Reading the interface of a minibinder against a Selenomonas excisionase-family protein

Our starting design is a 94-residue minibinder that lays its strands and third helix against a mostly helical surface. Its target is a DNA binding domain-containing protein of the excisionase family, from Selenomonas.

Target sequence: MLYEQKILLTVKEFAKVSGLGETCIRNLVRVDGFPVLKNGRKYMIHRQAADKWLEEQAKGTGGHRAAV

Starting design: SPLAKLPHLLLALARVRVVKNGKEKGPIYVPDAGAFSSKKEARRELRRLRKSPEYRRKIRRKVRKKGYRVKRIRIMGYFISKKGARRIRAAAAQ

Predicted structure:
Amino acid sequence: MLYEQKILLTVKEFAKVSGLGETCIRNLVRVDGFPVLKNGRKYMIHRQAADKWLEEQAKGTGGHRAAV
Amino acid sequence: SPLAKLPHLLLALARVRVVKNGKEKGPIYVPDAGAFSSKKEARRELRRLRKSPEYRRKIRRKVRKKGYRVKRIRIMGYFISKKGARRIRAAAAQ
């Protein structure tokens, strides 16, 4: 997969590198603060910013749910 | 980081239908996430969240702070692959 070198990814490309389904990502781009650019009808996801945003969600709001 | 030992990420998205000024507006998405030692534990947490009145009250509170009335809450869960989770953690360490 060569998508890991790209800075801006489509929904389909981000699904492949993240392991999230496309439906999940289509909902995720609607979340306030998710690092996405809308160019006309297309969503372009800033790969590194999106990865960091996801990790911050896991650490912040509910990131310590695993008491195992 | 403590999260490096928990390879299974759960992303919970609450899709909240809302009303403002007597009119339904587009849904608001409230994210939540957690890291777990196994998929089994992550799935158990998702089931707990879906059944939790306390969690639903927390979501309602967040949405009300934005000036909306809650019409309906649907909680969706997504599991991030091991490969994706490793990449996300590597990016956060930068």

Every structure and outcome here is a computed best guess, and none is measured.

On the binder's strands, Leu11 and Leu13 cover target Leu28, while Tyr29 and Tyr78 hydrogen-bond to target Asn27. Binder Ile80 reaches from a loop to target Leu20. On the binder's third helix, Arg87 forms a salt bridge with target Asp51, and Ile88 rests against target Asp51, Leu54 and Glu55. Each variant is made from the running best and compared with it.

Q: Would you expect K20R+Y29F to help this binder engage the target?

A: No, predicted engagement seems unaffected. On the second strand, binder Phe29 lacks the hydroxyl that bonded to target Asn27, but its ring still lies against Asn27, Arg30 and Val31. Binder loop position 20 makes no lasting contact either way.

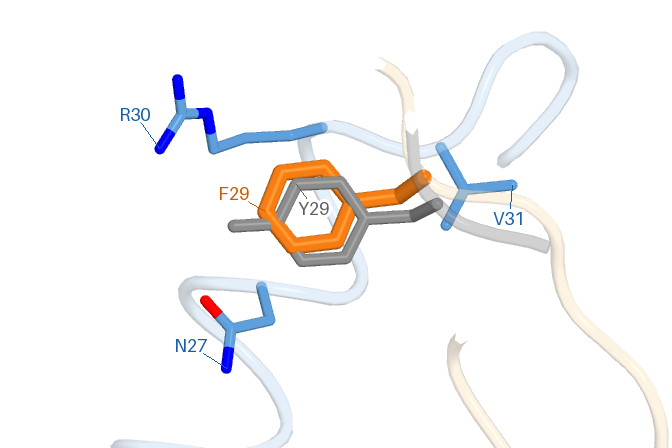
Y29F beside target Asn27, Arg30 and Val31, with the old side chain gray, the new one orange and target residues blue. In every panel, a dashed line is a polar contact in that particular model; the text counts only contacts that most of the models share.

Q: Does A33T+A35L hurt or help binding?

A: Neither, in the prediction. Binder Thr33 adds hydrogen bonds to the backbone of target Gln57 and Ala58, while binder Leu35 only grazes the surface. Binder Tyr29 and Ser81 lose hydrogen bonds, perhaps cancelling the gain.

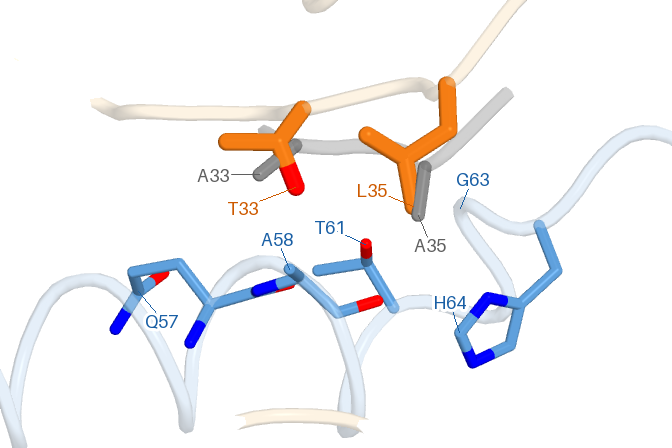
A33T+A35L near target Gln57, Ala58 and His64.

Q: Is L13K+R48V+A91S affinity-enhancing, affinity-reducing or affinity-neutral?

A: Affinity-reducing, as modelled, and the binder cannot be placed reliably. Binder Leu13 lay against target Asn27 and Leu28, where burying a lysine's charge could be costly. But binder Ala91 also touched the target, at Asp51, and even the noncontacting Arg48 could matter to the fold.

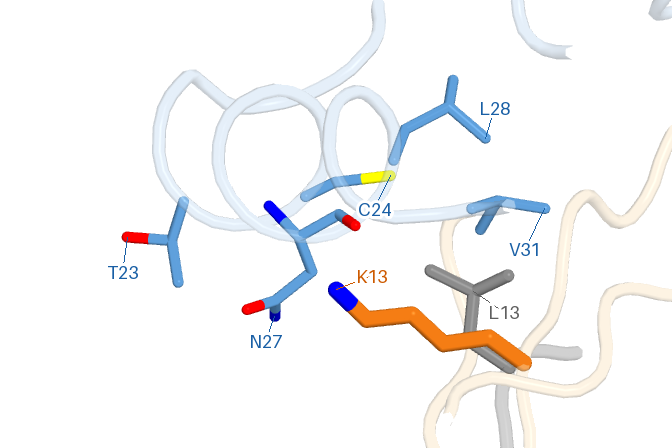
L13K, overlaid on the earlier design's pose, near target Cys24, Asn27 and Leu28.

Q: Should L9I+S37A+G84Y help the binder engage?

A: Yes, it is predicted to help greatly, and this becomes the running best. Gly84, on the binder's third helix, hardly reached the target. Tyrosine there spreads across target Phe14, Val17, Ser18, Asp51 and Leu54 and hydrogen-bonds to Asp51. Filling this largely hydrophobic space probably drives the gain, although binder Ile9 also settles against target Ala58. Binder Ala37 makes no lasting contact.

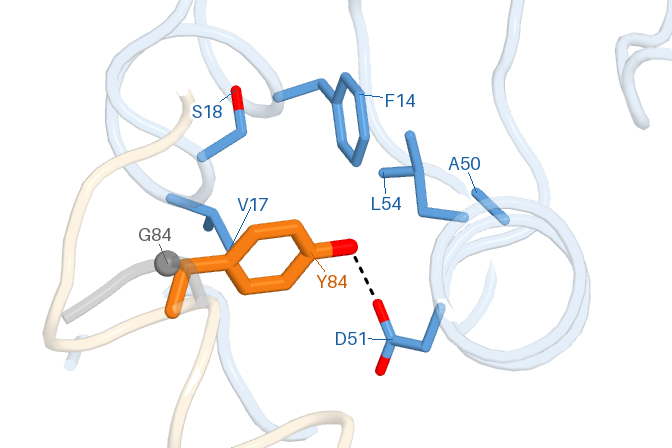
G84Y among target Phe14, Val17, Ser18, Asp51 and Leu54.

Q: Does F36R+R87A hurt or help?

A: It is predicted to hurt badly, leaving no dependable pose. Binder Arg87, despite sitting near target Arg47, had a salt bridge to target Glu4 that alanine cannot make. Binder Phe36 had no persistent contact in the running best, but either substitution could be responsible.

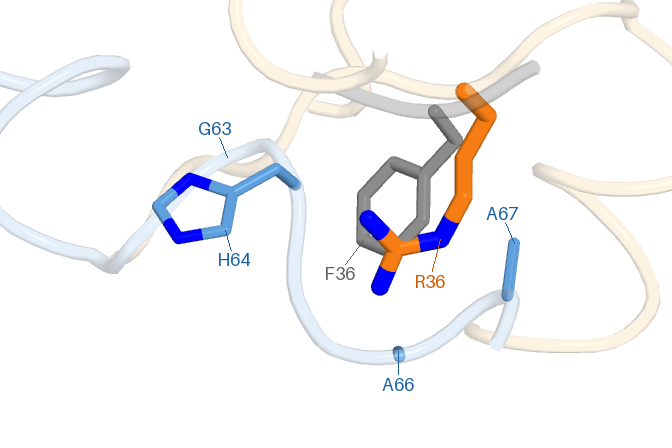
F36R near target Gly63, His64 and Ala66.

Q: How would you categorise A33P+Y84F: enhancing, reducing or neutral for affinity?

A: Strongly affinity-reducing in the prediction, with the binder's placement uncertain. Phenylalanine cannot keep binder Tyr84's hydrogen bond to target Asp51. Proline, lacking a backbone NH, may also distort the binder strand where Ala33 met target Gln57 and Ala58.

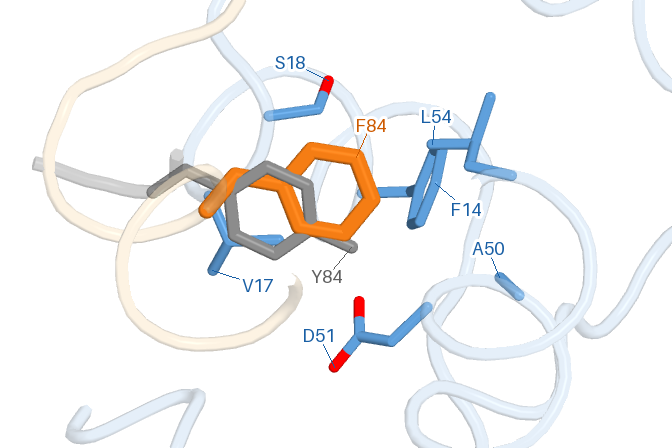
Y84F beside target Phe14, Asp51 and Leu54.

Q: Would you expect A35L+K83I to improve engagement?

A: No, it is expected to hinder it. Binder Leu35 gains a contact with target Ala58, while binder position 83 loses its contact with target Met1. That trade does not clearly explain the decline.

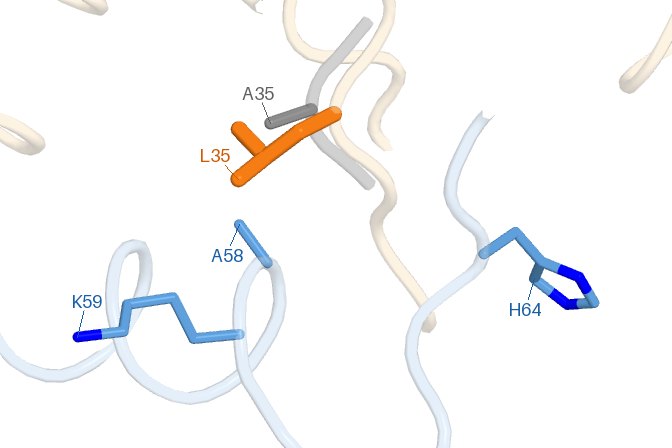
A35L near target Ala58, Lys59 and His64.

Q: Does Y29F+I80L+Y84M hurt or help binding?

A: It hurts considerably, as computed. Binder Phe29 drops the hydrogen bond to target Asn27, and binder Leu80 stays on target Leu20. Binder Met84 occupies the tyrosine's site but misses target Leu54 and the bond to Asp51, suggesting that a flexible chain replaces the ring poorly.

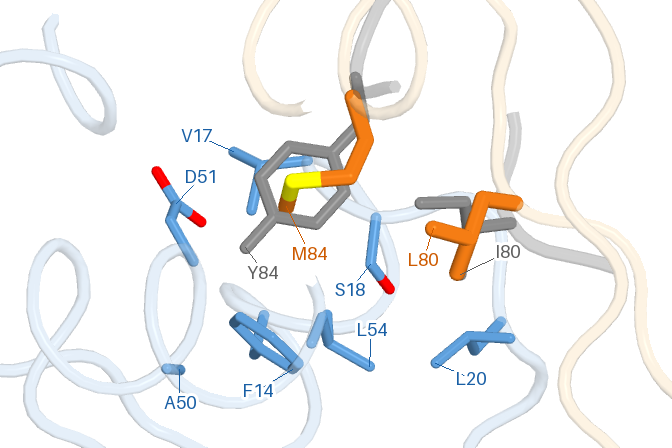
I80L+Y84M with target Phe14, Leu20, Asp51 and Leu54.

Q: Is Y84G affinity-enhancing, affinity-reducing or affinity-neutral?

A: Sharply affinity-reducing, by prediction. Glycine merely brushes target Val17 and Ser18, giving up Phe14, Asp51 and Leu54. Because binder Ile9 and Ala37 remain, this variant isolates the tyrosine's importance.

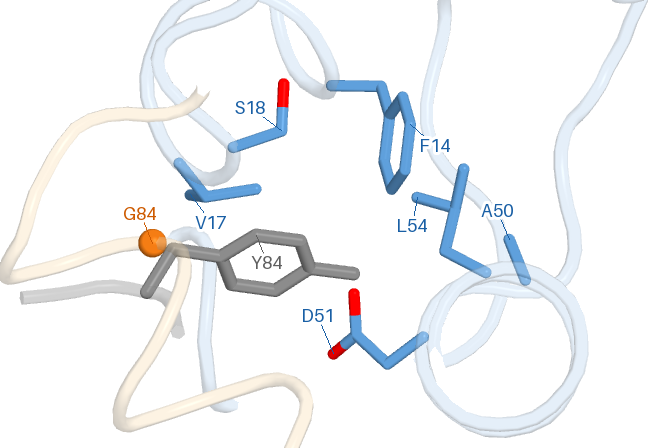
Y84G among target Phe14, Val17, Ser18 and Asp51.

Q: Would L11Y+I88H help the binder engage its target?

A: No, it is predicted to hinder engagement severely, and no trustworthy pose emerges. Binder Leu11 touched target Leu28, and binder Ile88 lay along target Asp51, Leu54 and Glu55. More polar, rigid rings may fit poorly where these aliphatic chains sat.

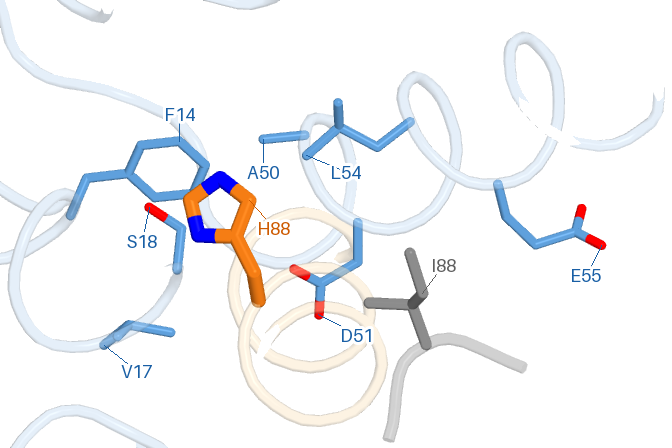
I88H, overlaid on the earlier design's pose, near target Asp51, Leu54 and Glu55.

Q: On the present running best, does K20R+Y29F hurt or help?

A: It helps predicted binding, and both substitutions are carried forward. Binder Phe29 again loses the hydrogen bond while staying against target Asn27 and Arg30, and binder Arg20 still has no stable partner. Binder Pro27 now leans on target Arg30, which may contribute. A pair that was neutral earlier can evidently matter in another background.

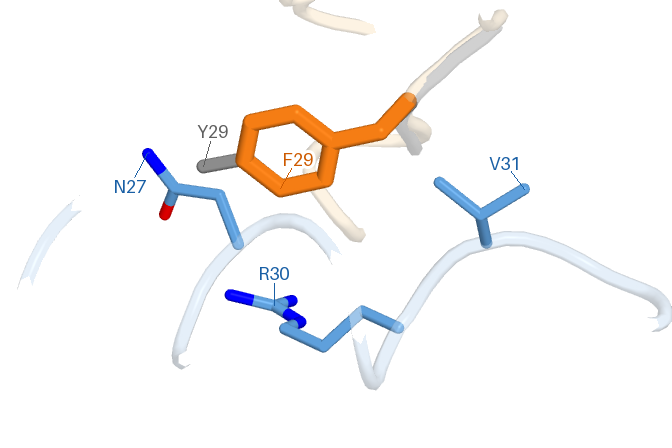
Y29F beside target Asn27, Arg30 and Val31.

Q: Where does A33Q+L49S+Y84F belong: enhancing, reducing or neutral?

A: Strongly reducing for modelled affinity, with no reliable placement. The hydroxyl that bonded to target Asp51 is gone again. Glutamine may also crowd target Gln57 and Ala58, and serine replaces a binder leucine that touched target His64.

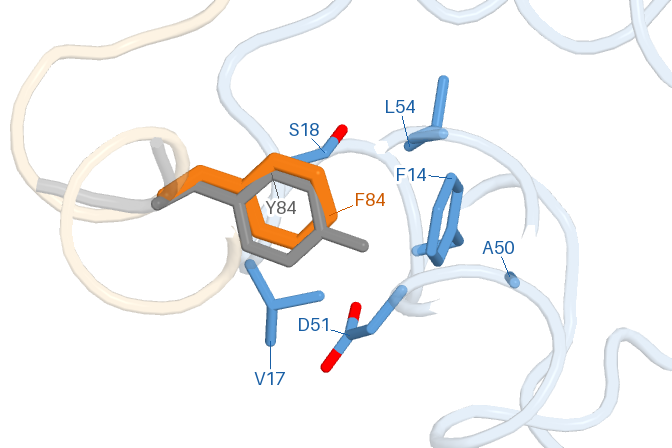
Y84F among target Val17, Ser18, Asp51 and Leu54.

Q: Would you expect L11I+Y78L+F79I to aid engagement?

A: No, computed engagement is far poorer and the pose is unresolved. Binder Leu11 and Tyr78 had met target Leu28 and Cys24 respectively, while binder Phe79 only skimmed the target. Reshaping these strand residues together might disturb either the interface or the binder's own sheet.

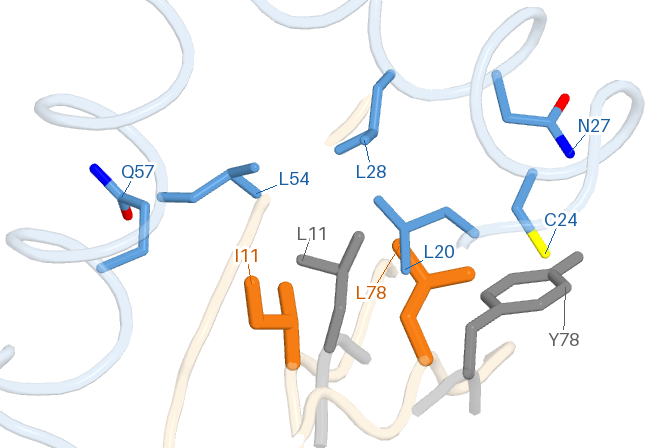
L11I+Y78L near target Cys24, Leu28 and Leu54.

Q: Does I80L hurt or help binding?

A: It is predicted to help, and becomes the running best. Both side chains reach from the binder's loop to target Leu20, and binder Leu13 actually loses touch with target Leu28. The contacts do not explain the gain, though leucine's branching farther from the backbone may fit better.

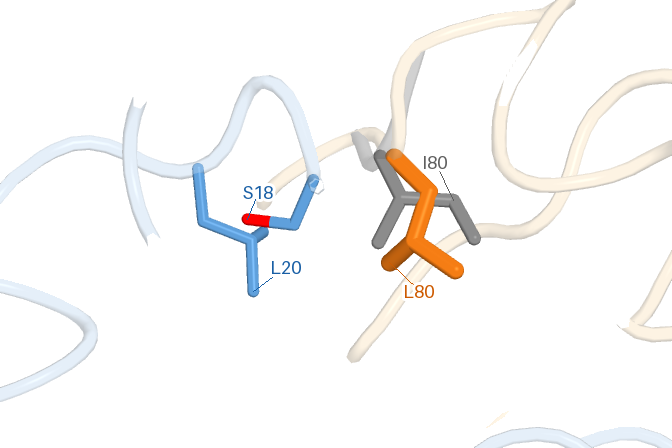
I80L beside target Ser18 and Leu20.

Q: Is F29Y+G34A+Y84I affinity-enhancing, affinity-reducing or affinity-neutral?

A: Heavily affinity-reducing, as predicted. Binder Tyr29 regains its bond to target Asn27, and binder Ala34 has no regular contact. Binder Ile84 retains only target Ser18 from the tyrosine's broad footprint, which seems the likeliest cause.

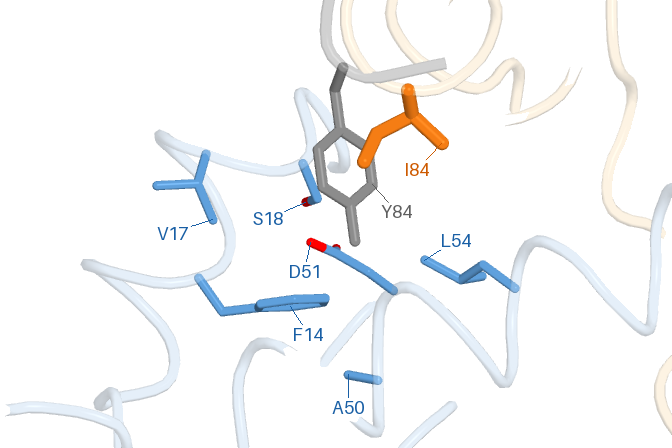
Y84I among target Phe14, Ser18, Asp51 and Leu54.

Q: Should L13F+P27I+K66H help the binder engage?

A: No, the prediction is a large setback. Binder Phe13 keeps leucine's contact with target Asn27. However, binder Ile27 loses proline's backbone hydrogen bond and close fit to target Arg30, and binder His66 loses lysine's salt bridge to target Asp32. Either loss could matter.

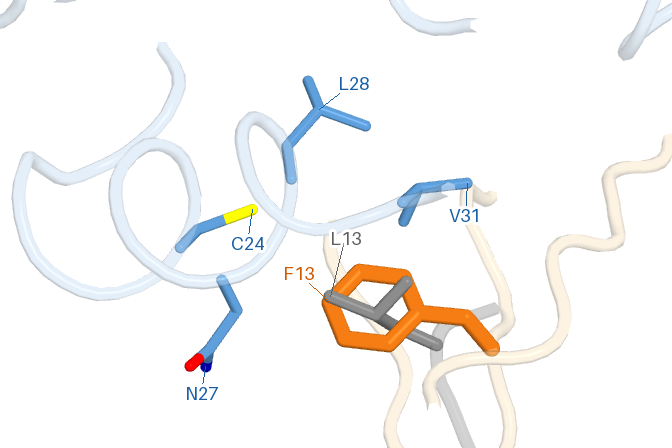
L13F near target Cys24, Asn27, Leu28 and Val31.

Q: Does L11V+F29N+S81Q hurt or help?

A: It hurts modelled binding greatly. The shorter binder Val11 no longer reaches target Leu28. Binder Asn29 bonds to the backbone of target Asn27 but leaves Arg30, which also loses its bond to binder Pro27. Binder Gln81 preserves the backbone-to-backbone bond with target Ser18, so suspicion falls more on the other two.

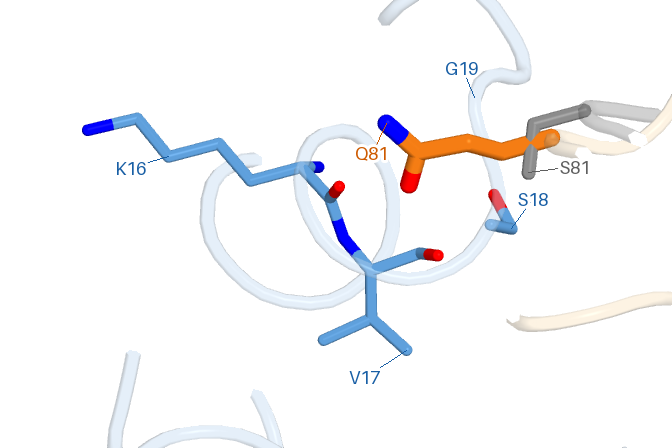
S81Q beside target Val17, Ser18 and Gly19.

Q: How would you categorise L11I alone: enhancing, reducing or neutral?

A: Strongly reducing for predicted affinity. On the binder's first strand, isoleucine touches target Leu54 in place of Leu28. The isomers match in size and are similarly hydrophobic, so leucine's shape, and its reach to Leu28, appear to count.

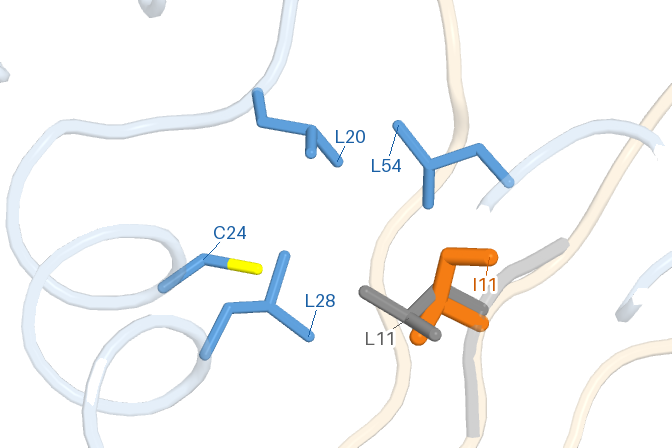
L11I among target Leu20, Cys24, Leu28 and Leu54.

Q: Would you expect D32N+L80V+Y84F to help engagement?

A: No, it is predicted to hinder it greatly. Binder Asn32 loses aspartate's hydrogen bond to target Thr61, while binder Val80 still touches target Leu20. Binder Phe84 keeps the ring's other contacts but loses target Asp51. Every variant containing Y84F fares poorly, which implicates the hydroxyl, though none tests it alone.

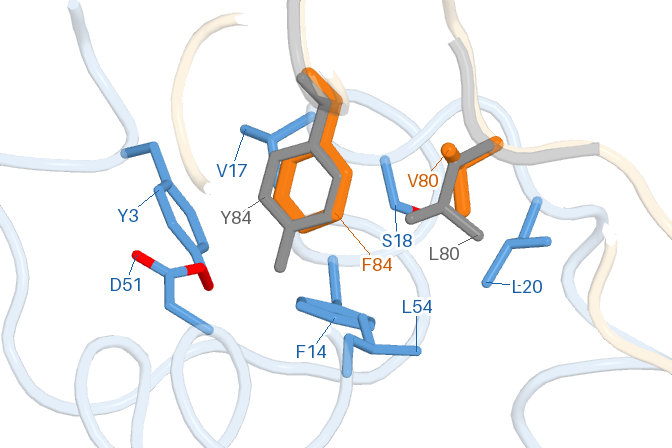
L80V+Y84F with target Phe14, Leu20, Asp51 and Leu54.

The best design overall carries L9I+K20R+Y29F+S37A+I80L+G84Y. Its interface is modelled with confidence, and it is predicted to bind far better than the starting design.

Final design: SPLAKLPHILLALARVRVVRNGKEKGPIFVPDAGAFASKKEARRELRRLRKSPEYRRKIRRKVRKKGYRVKRIRIMGYFLSKKYARRIRAAAAQ

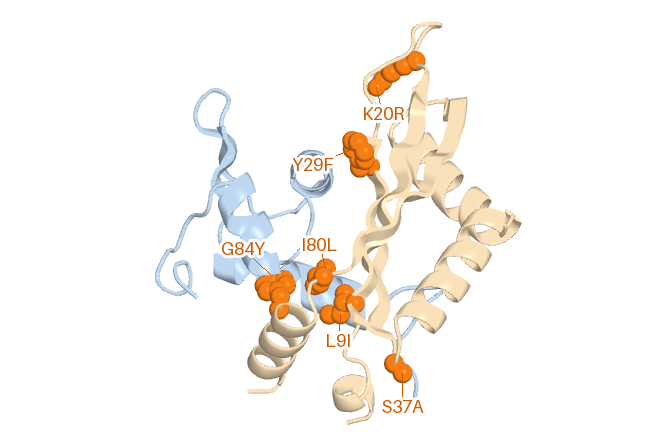
The whole final complex, with the target pale blue, the binder pale orange and side chains that differ from the start as orange spheres.

What, then, does this target want? Above all, the predictions favor tyrosine at binder position 84, with its ring among target Phe14, Val17 and Leu54 and a hydrogen bond to Asp51. They also favor leucine over isoleucine at binder positions 11 and 80, facing target Leu28 and Leu20. Single substitutions support these three choices.

Less certainly, since the evidence comes from combined substitutions, they favor binder Phe29 and Pro27 against target Arg30, binder Leu13 against target Asn27, binder Ile88 against target Leu54, and a small residue at binder position 33. Around these, binder Arg87, Lys66 and Asp32 supply polar partners for target Glu4, Asp32 and Thr61 respectively. The predictions argue against stripping away those partners, putting charged or more polar groups in place of the aliphatic contacts, or assuming that one hydrophobic side chain can stand in for another.